# Editing a nanobody against a PadR family regulator

The target is an archaeal PadR family transcriptional regulator.

Target sequence: MASGKPMNRLRRKTTTECLWPYILSLMKEEPIYAYEIRDMVEKRFGFKVGQVTAYMVLYKLEKEGYVETEWRQVNNRQRKYYKITPPGNRAFKDAKEYLKEASESL

Starting nanobody, numbered sequentially along the chain: QVQLVESGGGLVQAGGSLRLSCAASGSISSINAFGWYRQAPGKQRDFLAVISSSGSTGYADSVKGRFTISRDNAKNTAYLQMNSLKVEDTAVYYCAADLYDMLEWDYWGQGTQVTVSS

The two are predicted to dock like this:
Amino acid sequence: MASGKPMNRLRRKTTTECLWPYILSLMKEEPIYAYEIRDMVEKRFGFKVGQVTAYMVLYKLEKEGYVETEWRQVNNRQRKYYKITPPGNRAFKDAKEYLKEASESL
Amino acid sequence: QVQLVESGGGLVQAGGSLRLSCAASGSISSINAFGWYRQAPGKQRDFLAVISSSGSTGYADSVKGRFTISRDNAKNTAYLQMNSLKVEDTAVYYCAADLYDMLEWDYWGQGTQVTVSS
Repeated sequence: MASGKPMNRLRRKTTTECLWPYILSLMKEEPIYAYEIRDMVEKRFGFKVGQVTAYMVLYKLEKEGYVETEWRQVNNRQRKYYKITPPGNRAFKDAKEYLKEASESL
Repeated sequence: QVQLVESGGGLVQAGGSLRLSCAASGSISSINAFGWYRQAPGKQRDFLAVISSSGSTGYADSVKGRFTISRDNAKNTAYLQMNSLKVEDTAVYYCAADLYDMLEWDYWGQGTQVTVSS
């Protein structure tokens, strides 16, 4: 992989500082247990997510109506799951198209 | 079990400052994150700020620049410094704790009233 200051900035700007599409992609098939989100991002996309960053992105996604919470009873505990909404799914598809068009126009 | 107790609320004039404290007690090895929320009458509970055990912070846009979250890990206590208070900051303020790095608030305090008068 290329390294250096411009490339490092690009990676940061398209991963940790643009986390929301990655998080939405994890929710496409089924609701995701909140605890697993950071690990799933790292395993699937290869970058680490800080706890505060995860809280802030999930907060903003819920405020925009792109995700909603779903509480499930698991082993006598209430666990918080996140589910993508129809507006969230549309935003995710738009984000993918935007990134594809940007890459192709370079 | 863990209990969270907020203190420092009260009546303050617009433009003034208050500092809230949230003391955690009980069977605690460590607290992974603290959060502050508030709830005005007839409204949903709103997120304000979060702080991790390493000291990383995040803020809601409505309070960024005016509110500062901090923590004292030795005392298992979180603080919310609120400056330049406005009448619309009037609410019950709640502390929350995430003990297990699960992106979930395991415990909530009972709340402390903050009233900002003009």

Every structure and change in binding described here is a computer's prediction, and none has been observed in an experiment.

## Binder positions 56 and 104

The first variant changes S to P at position 56, in the binder's CDR2, and is predicted to be neutral. Serine rests against target V52, and proline does the same. The serine hydroxyl therefore seems dispensable, and the rigid ring brings no evident advantage. The starting design remains the running best.

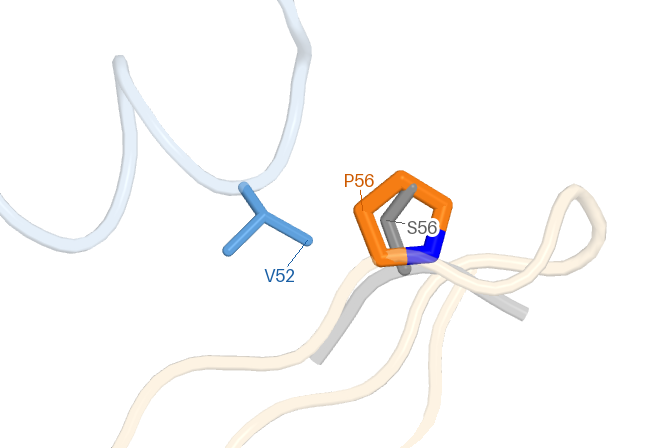
S to P at position 56 beside target V52, with the old side chain in gray, the new one in orange and the target's residue in blue. Only one of the repeated predictions is pictured each time, with dashes for its possible hydrogen bonds; some don't hold up in repeat predictions, and the text doesn't count them.

With S to R at position 56, predicted affinity holds steady. Arginine only grazes target V52 and T53. Over in CDR3, binder E104 gives up its contacts with target K80 and hydrogen bonds to target Y33 instead. The losses and the gain may offset each other, and the edit is not kept.

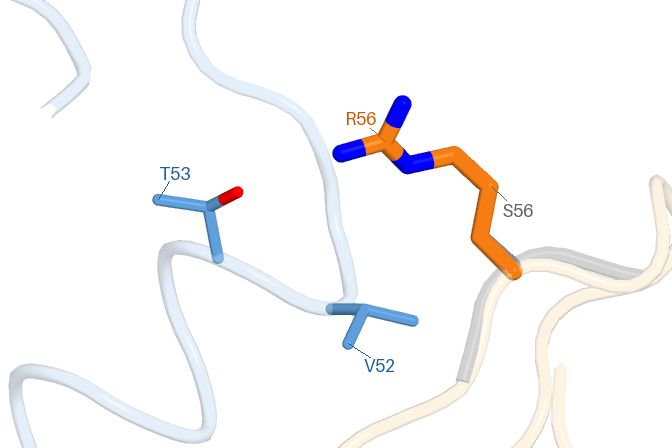
S to R at position 56, with target V52 and T53.

Changing E to Q at position 104, in CDR3, gives a far better predicted binder. Glutamate lies against target K80 and hydrogen bonds to its backbone. Glutamine keeps both contacts, adds a hydrogen bond to the backbone of target Q78 and packs against target W71, while its own backbone bonds to target Y55.

The two side chains are almost the same size, but glutamine is uncharged and can donate hydrogen bonds as well as accept them. That probably suits this target strand, since backbone carbonyls need a donor. This variant becomes the running best.

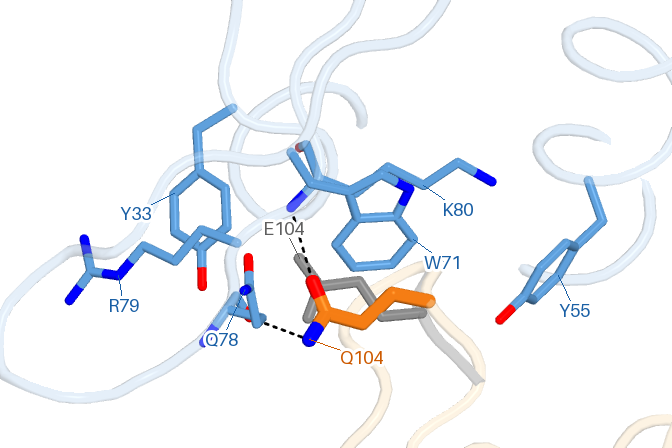
E to Q at position 104, among target Y33, Y55, W71, Q78, R79 and K80.

## CDR2 and CDR3 along the target helix

The edit V to G at position 50, in CDR2, is predicted to be very harmful. Valine sits against Y55 and M56 on a target helix, whereas glycine has no side chain and only brushes target V52. Binder S56, L103 and Q104 also lose contacts. Removing the valine likely leaves a hydrophobic gap and loosens the surrounding fit, so V50 stays.

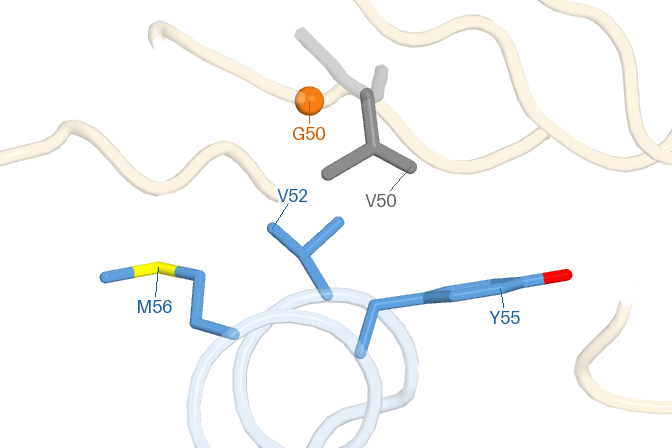
V to G at position 50, with target V52, Y55 and M56.

Next comes T to V at position 57, which is predicted to be harmless. It swaps a hydroxyl for a methyl group in a side chain of similar shape. Both residues make only marginal contact with target V52, so there seems little to gain or lose. The running best is unchanged.

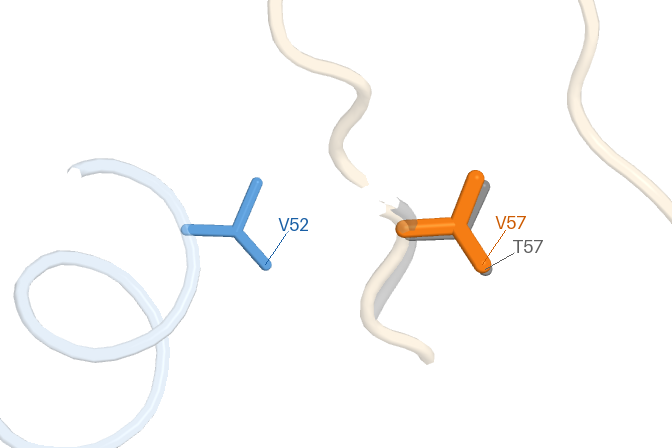
T to V at position 57, near target V52.

After S to A at position 56, predicted affinity is about the same. Alanine meets target V52 just as serine does, another sign that this contact has no need of a hydroxyl. Serine is retained.

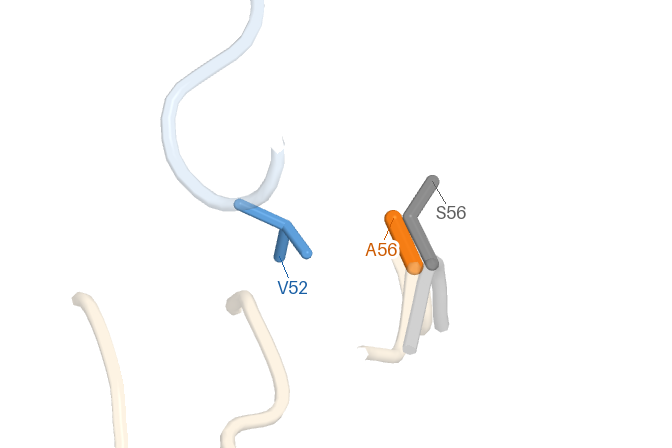
S to A at position 56, beside target V52.

A variant combining V to Y at position 50 with L to Q at position 103 is expected to be a much weaker binder. The nanobody adopts a different pose, with the tyrosine against target M56 and Y59 where valine met target Y55 and M56. Binder L103 nestles among target A34, R38, A54 and Y55, but glutamine finds no lasting partner. A polar amide may suit that largely hydrophobic site poorly, and tyrosine may be too bulky for valine's place. Their effects cannot be separated, and neither edit is kept.

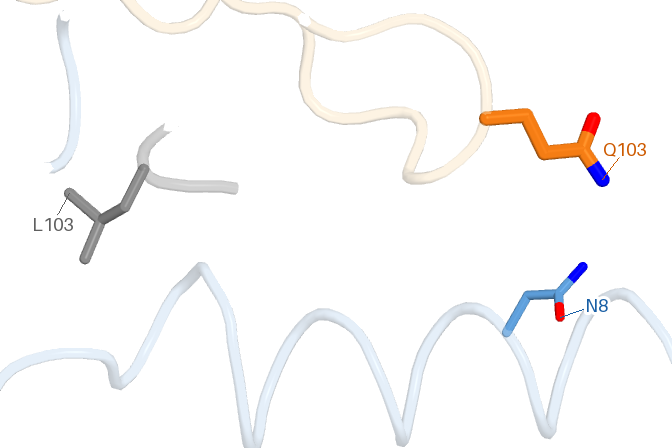
L to Q at position 103, with the old binder laid onto the new pose and target N8 drawn.

When S to D at position 52 is paired with Q to E at position 104, predicted affinity falls sharply. Serine only skims target Q51 and V52, and aspartate makes fuller contact with the latter. Glutamate, however, keeps only the hydrogen bond to the backbone of target K80. Undoing the earlier gain at position 104 could account for the fall, leaving the aspartate's own effect unknown. The running best stands.

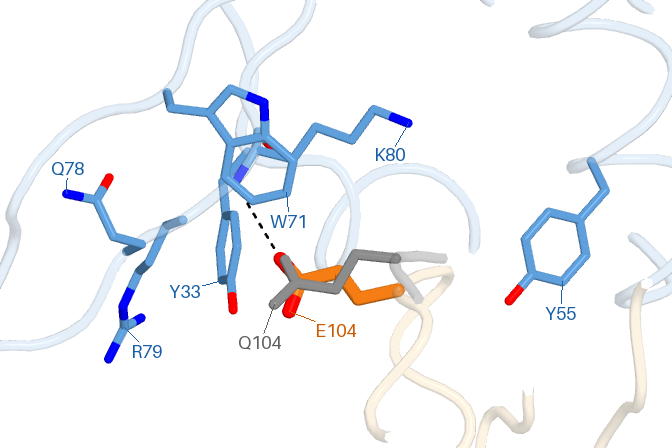
Q to E at position 104, among target Y33, Y55, W71, Q78, R79 and K80.

Together, S to W at position 52 and Y to W at position 100 are predicted to be strongly deleterious. Both original residues touch the target lightly, serine at target Q51 and V52 and tyrosine at target Y35. The variant cannot be placed reliably on the target, so there are no new contacts to explain the result. Crowding by the large rings is only a possibility. Both edits are dropped.

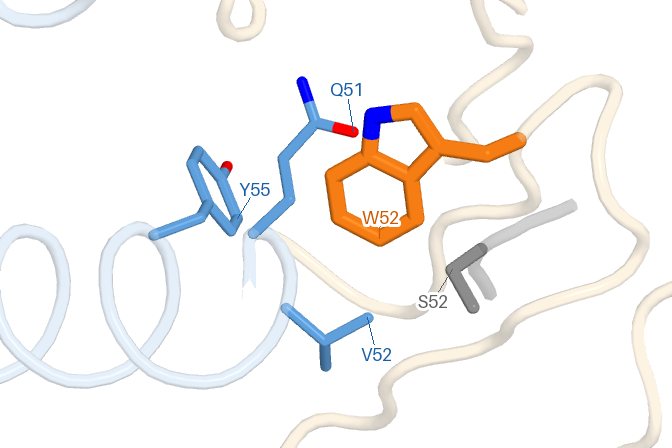
S to W at position 52, with target Q51, V52 and Y55.

Changing W to I at position 105 yields a far poorer predicted binder. Tryptophan leans on target Y55, while the smaller isoleucine scarcely reaches target Y55 and W71. Binder V50, D98 and D101 lose contacts too. The broad aromatic ring probably both covers the target tyrosine and helps hold CDR3 in place. W105 stays.

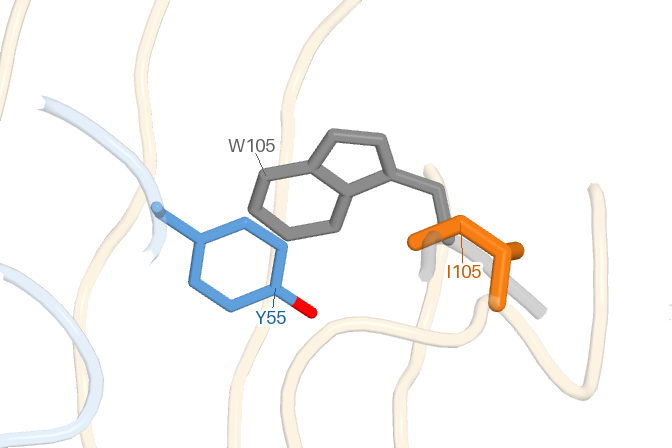
W to I at position 105, beside target Y55.

## The loops around target Y35, Q51 and V52

With A to Q at position 33, in CDR1, and D to T at position 98, in CDR3, predicted affinity rises. Glutamine packs against target Q51, which alanine hardly reaches. Aspartate's hydrogen bonds to target Q51 and Y55 give way to one from threonine to target Y35.

The neighbours rearrange as well. Binder framework residues Y37 and F47 engage target Y55, and binder Y100 settles against target Y35, although binder V50, D101 and M102 give up contacts. This variant alone cannot show which edit is responsible. Both are carried into the new running best.

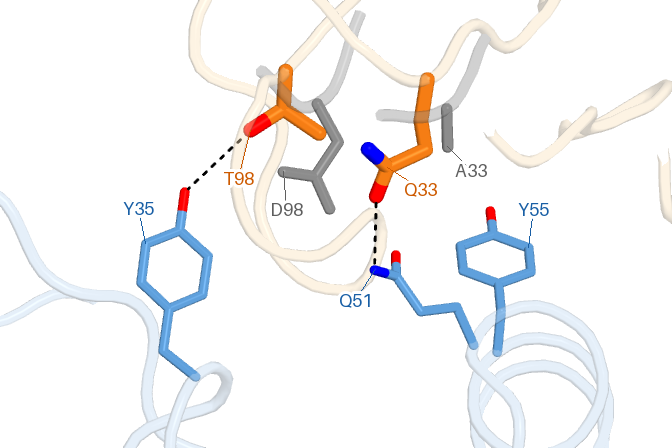
D to T at position 98 and A to Q at position 33, with target Y35, Q51 and Y55.

The pairing of Q to T at position 33 and M to R at position 102 is predicted to be harmful. Threonine hydrogen bonds to target Q51 in place of glutamine's packing. Arginine preserves the backbone hydrogen bond to target Q51, but lies against target Y35 instead of covering target Q51, V52 and Y55 as methionine does. Binder Y100 and D101 both lose their packing with target Y35. Arginine may be displacing them, though either edit could contribute, and neither is kept.

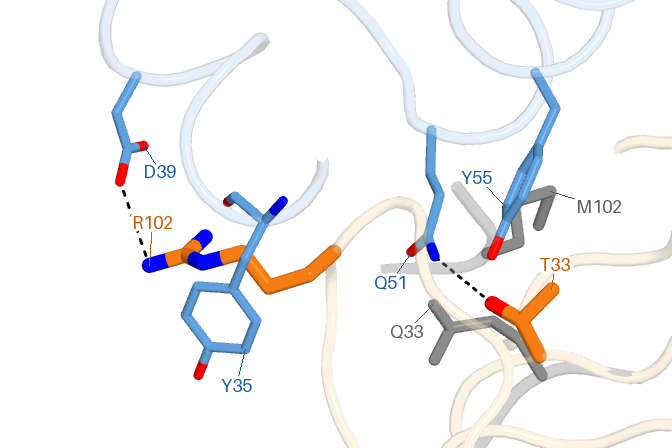
M to R at position 102 and Q to T at position 33, with the old binder laid onto the new pose and target Y35, D39, Q51 and Y55 drawn.

In CDR2, Y to F at position 59 is predicted to be neutral. With or without its hydroxyl, the ring makes only glancing contact with target M56, which suggests a peripheral position. The running best keeps its tyrosine.

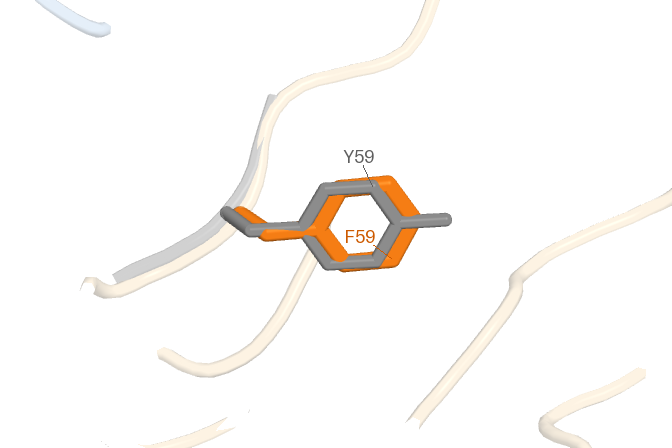
Y to F at position 59, with no target residue close enough to be drawn.

Combining D to G at position 101 with Q to E at position 104 makes predicted affinity fall steeply. Aspartate forms a salt bridge with target R38 and packs against target Y35, and glycine does neither. Glutamate holds on to target K80 but loses glutamine's contacts with target Y35, W71, Q78 and R79. New contacts from binder N32, M102 and W105 evidently do not compensate. Glutamate is already disfavored here, so the cost of losing the salt bridge remains uncertain. Both edits are discarded.

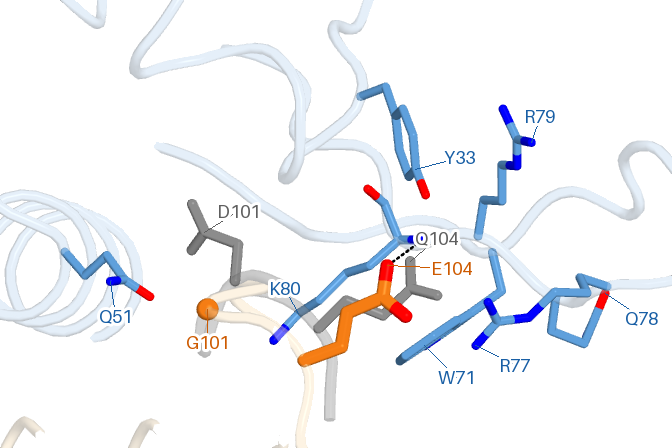
Q to E at position 104 and D to G at position 101, with target Y33, Q51, W71, R77, Q78, R79 and K80.

A variant with S to F at position 56 is expected to be neither a stronger nor a weaker binder. Despite its size, phenylalanine simply takes over serine's contact with target V52, apparently finding no further surface to use. The edit is not carried forward.

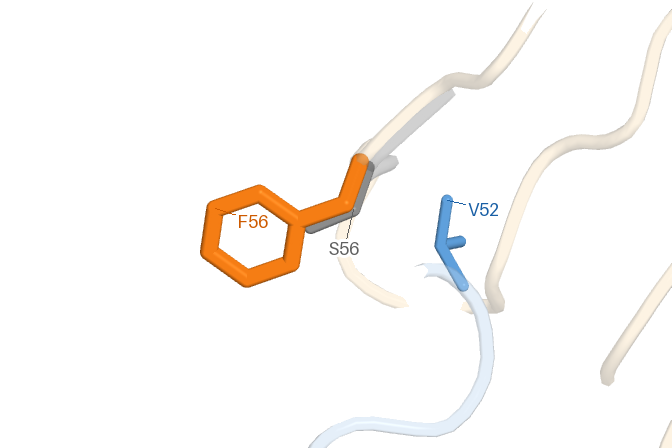
S to F at position 56, beside target V52.

The edit Q to A at position 33 is predicted to be beneficial. Alanine gives up most of the contact with target Q51, but binder N32 now hydrogen bonds to that residue and binder D101 packs against it, while binder Y100 loses its backbone bond to it. The small side chain may leave its neighbours room to approach.

This variant becomes the running best. Because it restores the starting alanine, it also resolves the earlier pair: the predicted gain belongs to D to T at position 98, and the accompanying glutamine was holding it back.

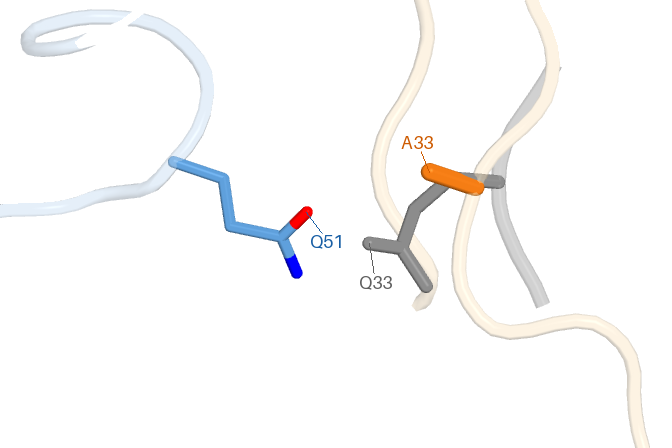
Q to A at position 33, beside target Q51.

## The middle of CDR3

Changing L to R at position 103 is predicted to be highly deleterious. Leucine fits among A34, I37, A54, Y55 and L58 of the target's helices, and its backbone hydrogen bonds to target K80. Arginine packs only against target A34 and Y35, and binder T98 and Y100 lose their hold on target Y35. A charged group is costly to bury in such a hydrophobic pocket, a likely explanation that also fits the variant with polar glutamine here. L103 stays.

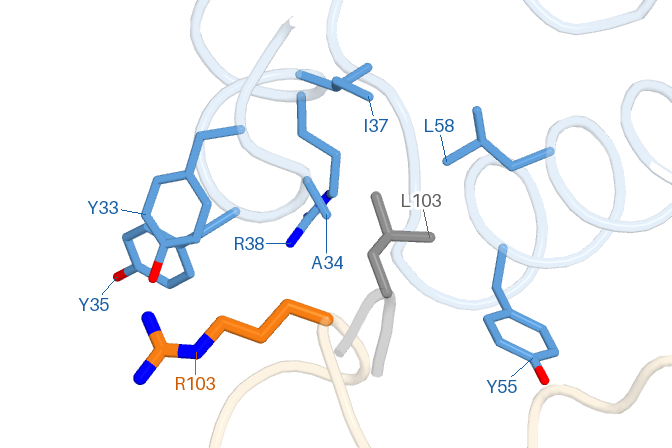
L to R at position 103, among target Y33, A34, Y35, I37, R38, Y55 and L58.

With M to Y at position 102, the nanobody is a far poorer predicted binder. Methionine spreads across target Q51, V52 and Y55, whereas tyrosine meets only target Q51 and loses the backbone hydrogen bond to it. Binder V50, T98 and L103 also lose contacts. A rigid ring probably cannot follow the helix surface as a flexible, nonpolar chain can. The running best is unchanged.

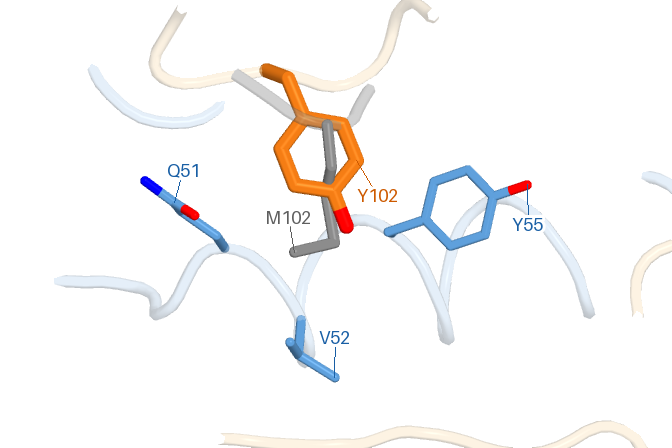
M to Y at position 102, with target Q51, V52 and Y55.

## The interface as a whole

The best design overall carries D to T at position 98 and E to Q at position 104. It is a far better predicted binder than the starting nanobody, and its interface is modelled with confidence.

Final sequence: QVQLVESGGGLVQAGGSLRLSCAASGSISSINAFGWYRQAPGKQRDFLAVISSSGSTGYADSVKGRFTISRDNAKNTAYLQMNSLKVEDTAVYYCAATLYDMLQWDYWGQGTQVTVSS

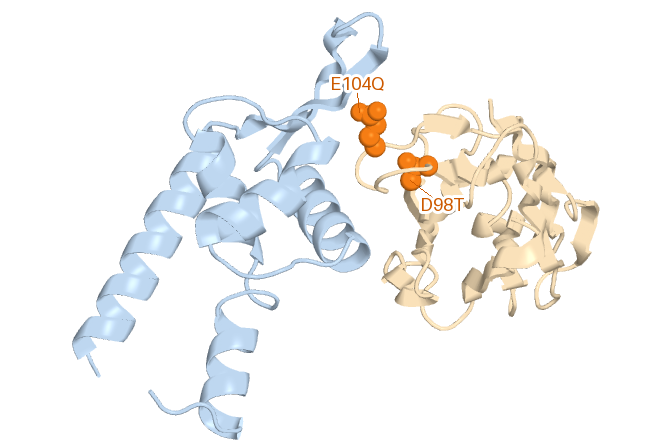
The whole final complex, with the target in pale blue, the binder in pale orange and the side chains that differ from the start as orange spheres.

The predictions favor a hydrophobic core laid against the target's helices. On the binder, that means leucine at 103 in the pocket, flexible methionine at 102, and valine at 50 against target V52 and Y55. Tryptophan is preferred over isoleucine at 105, although it is not among the final design's main contacts.

Around this core, the predictions favor neutral hydrogen-bonding side chains over acidic ones at two binder positions: glutamine at 104 for the target backbone near K80, and threonine at 98 for target Y35. Acidic residues are not excluded everywhere, since binder D101 keeps its salt bridge with target R38, though its value is never tested alone. Small alanine does better than glutamine at binder position 33. Position 56 tolerates varied side chains, and 57 and 59 tolerate conservative edits, all without predicted gain.

The edits to avoid are those that put charge into the pocket at 103, return glutamate to 104, place a rigid tyrosine ring at 102, or strip hydrophobic bulk from 50 or 105.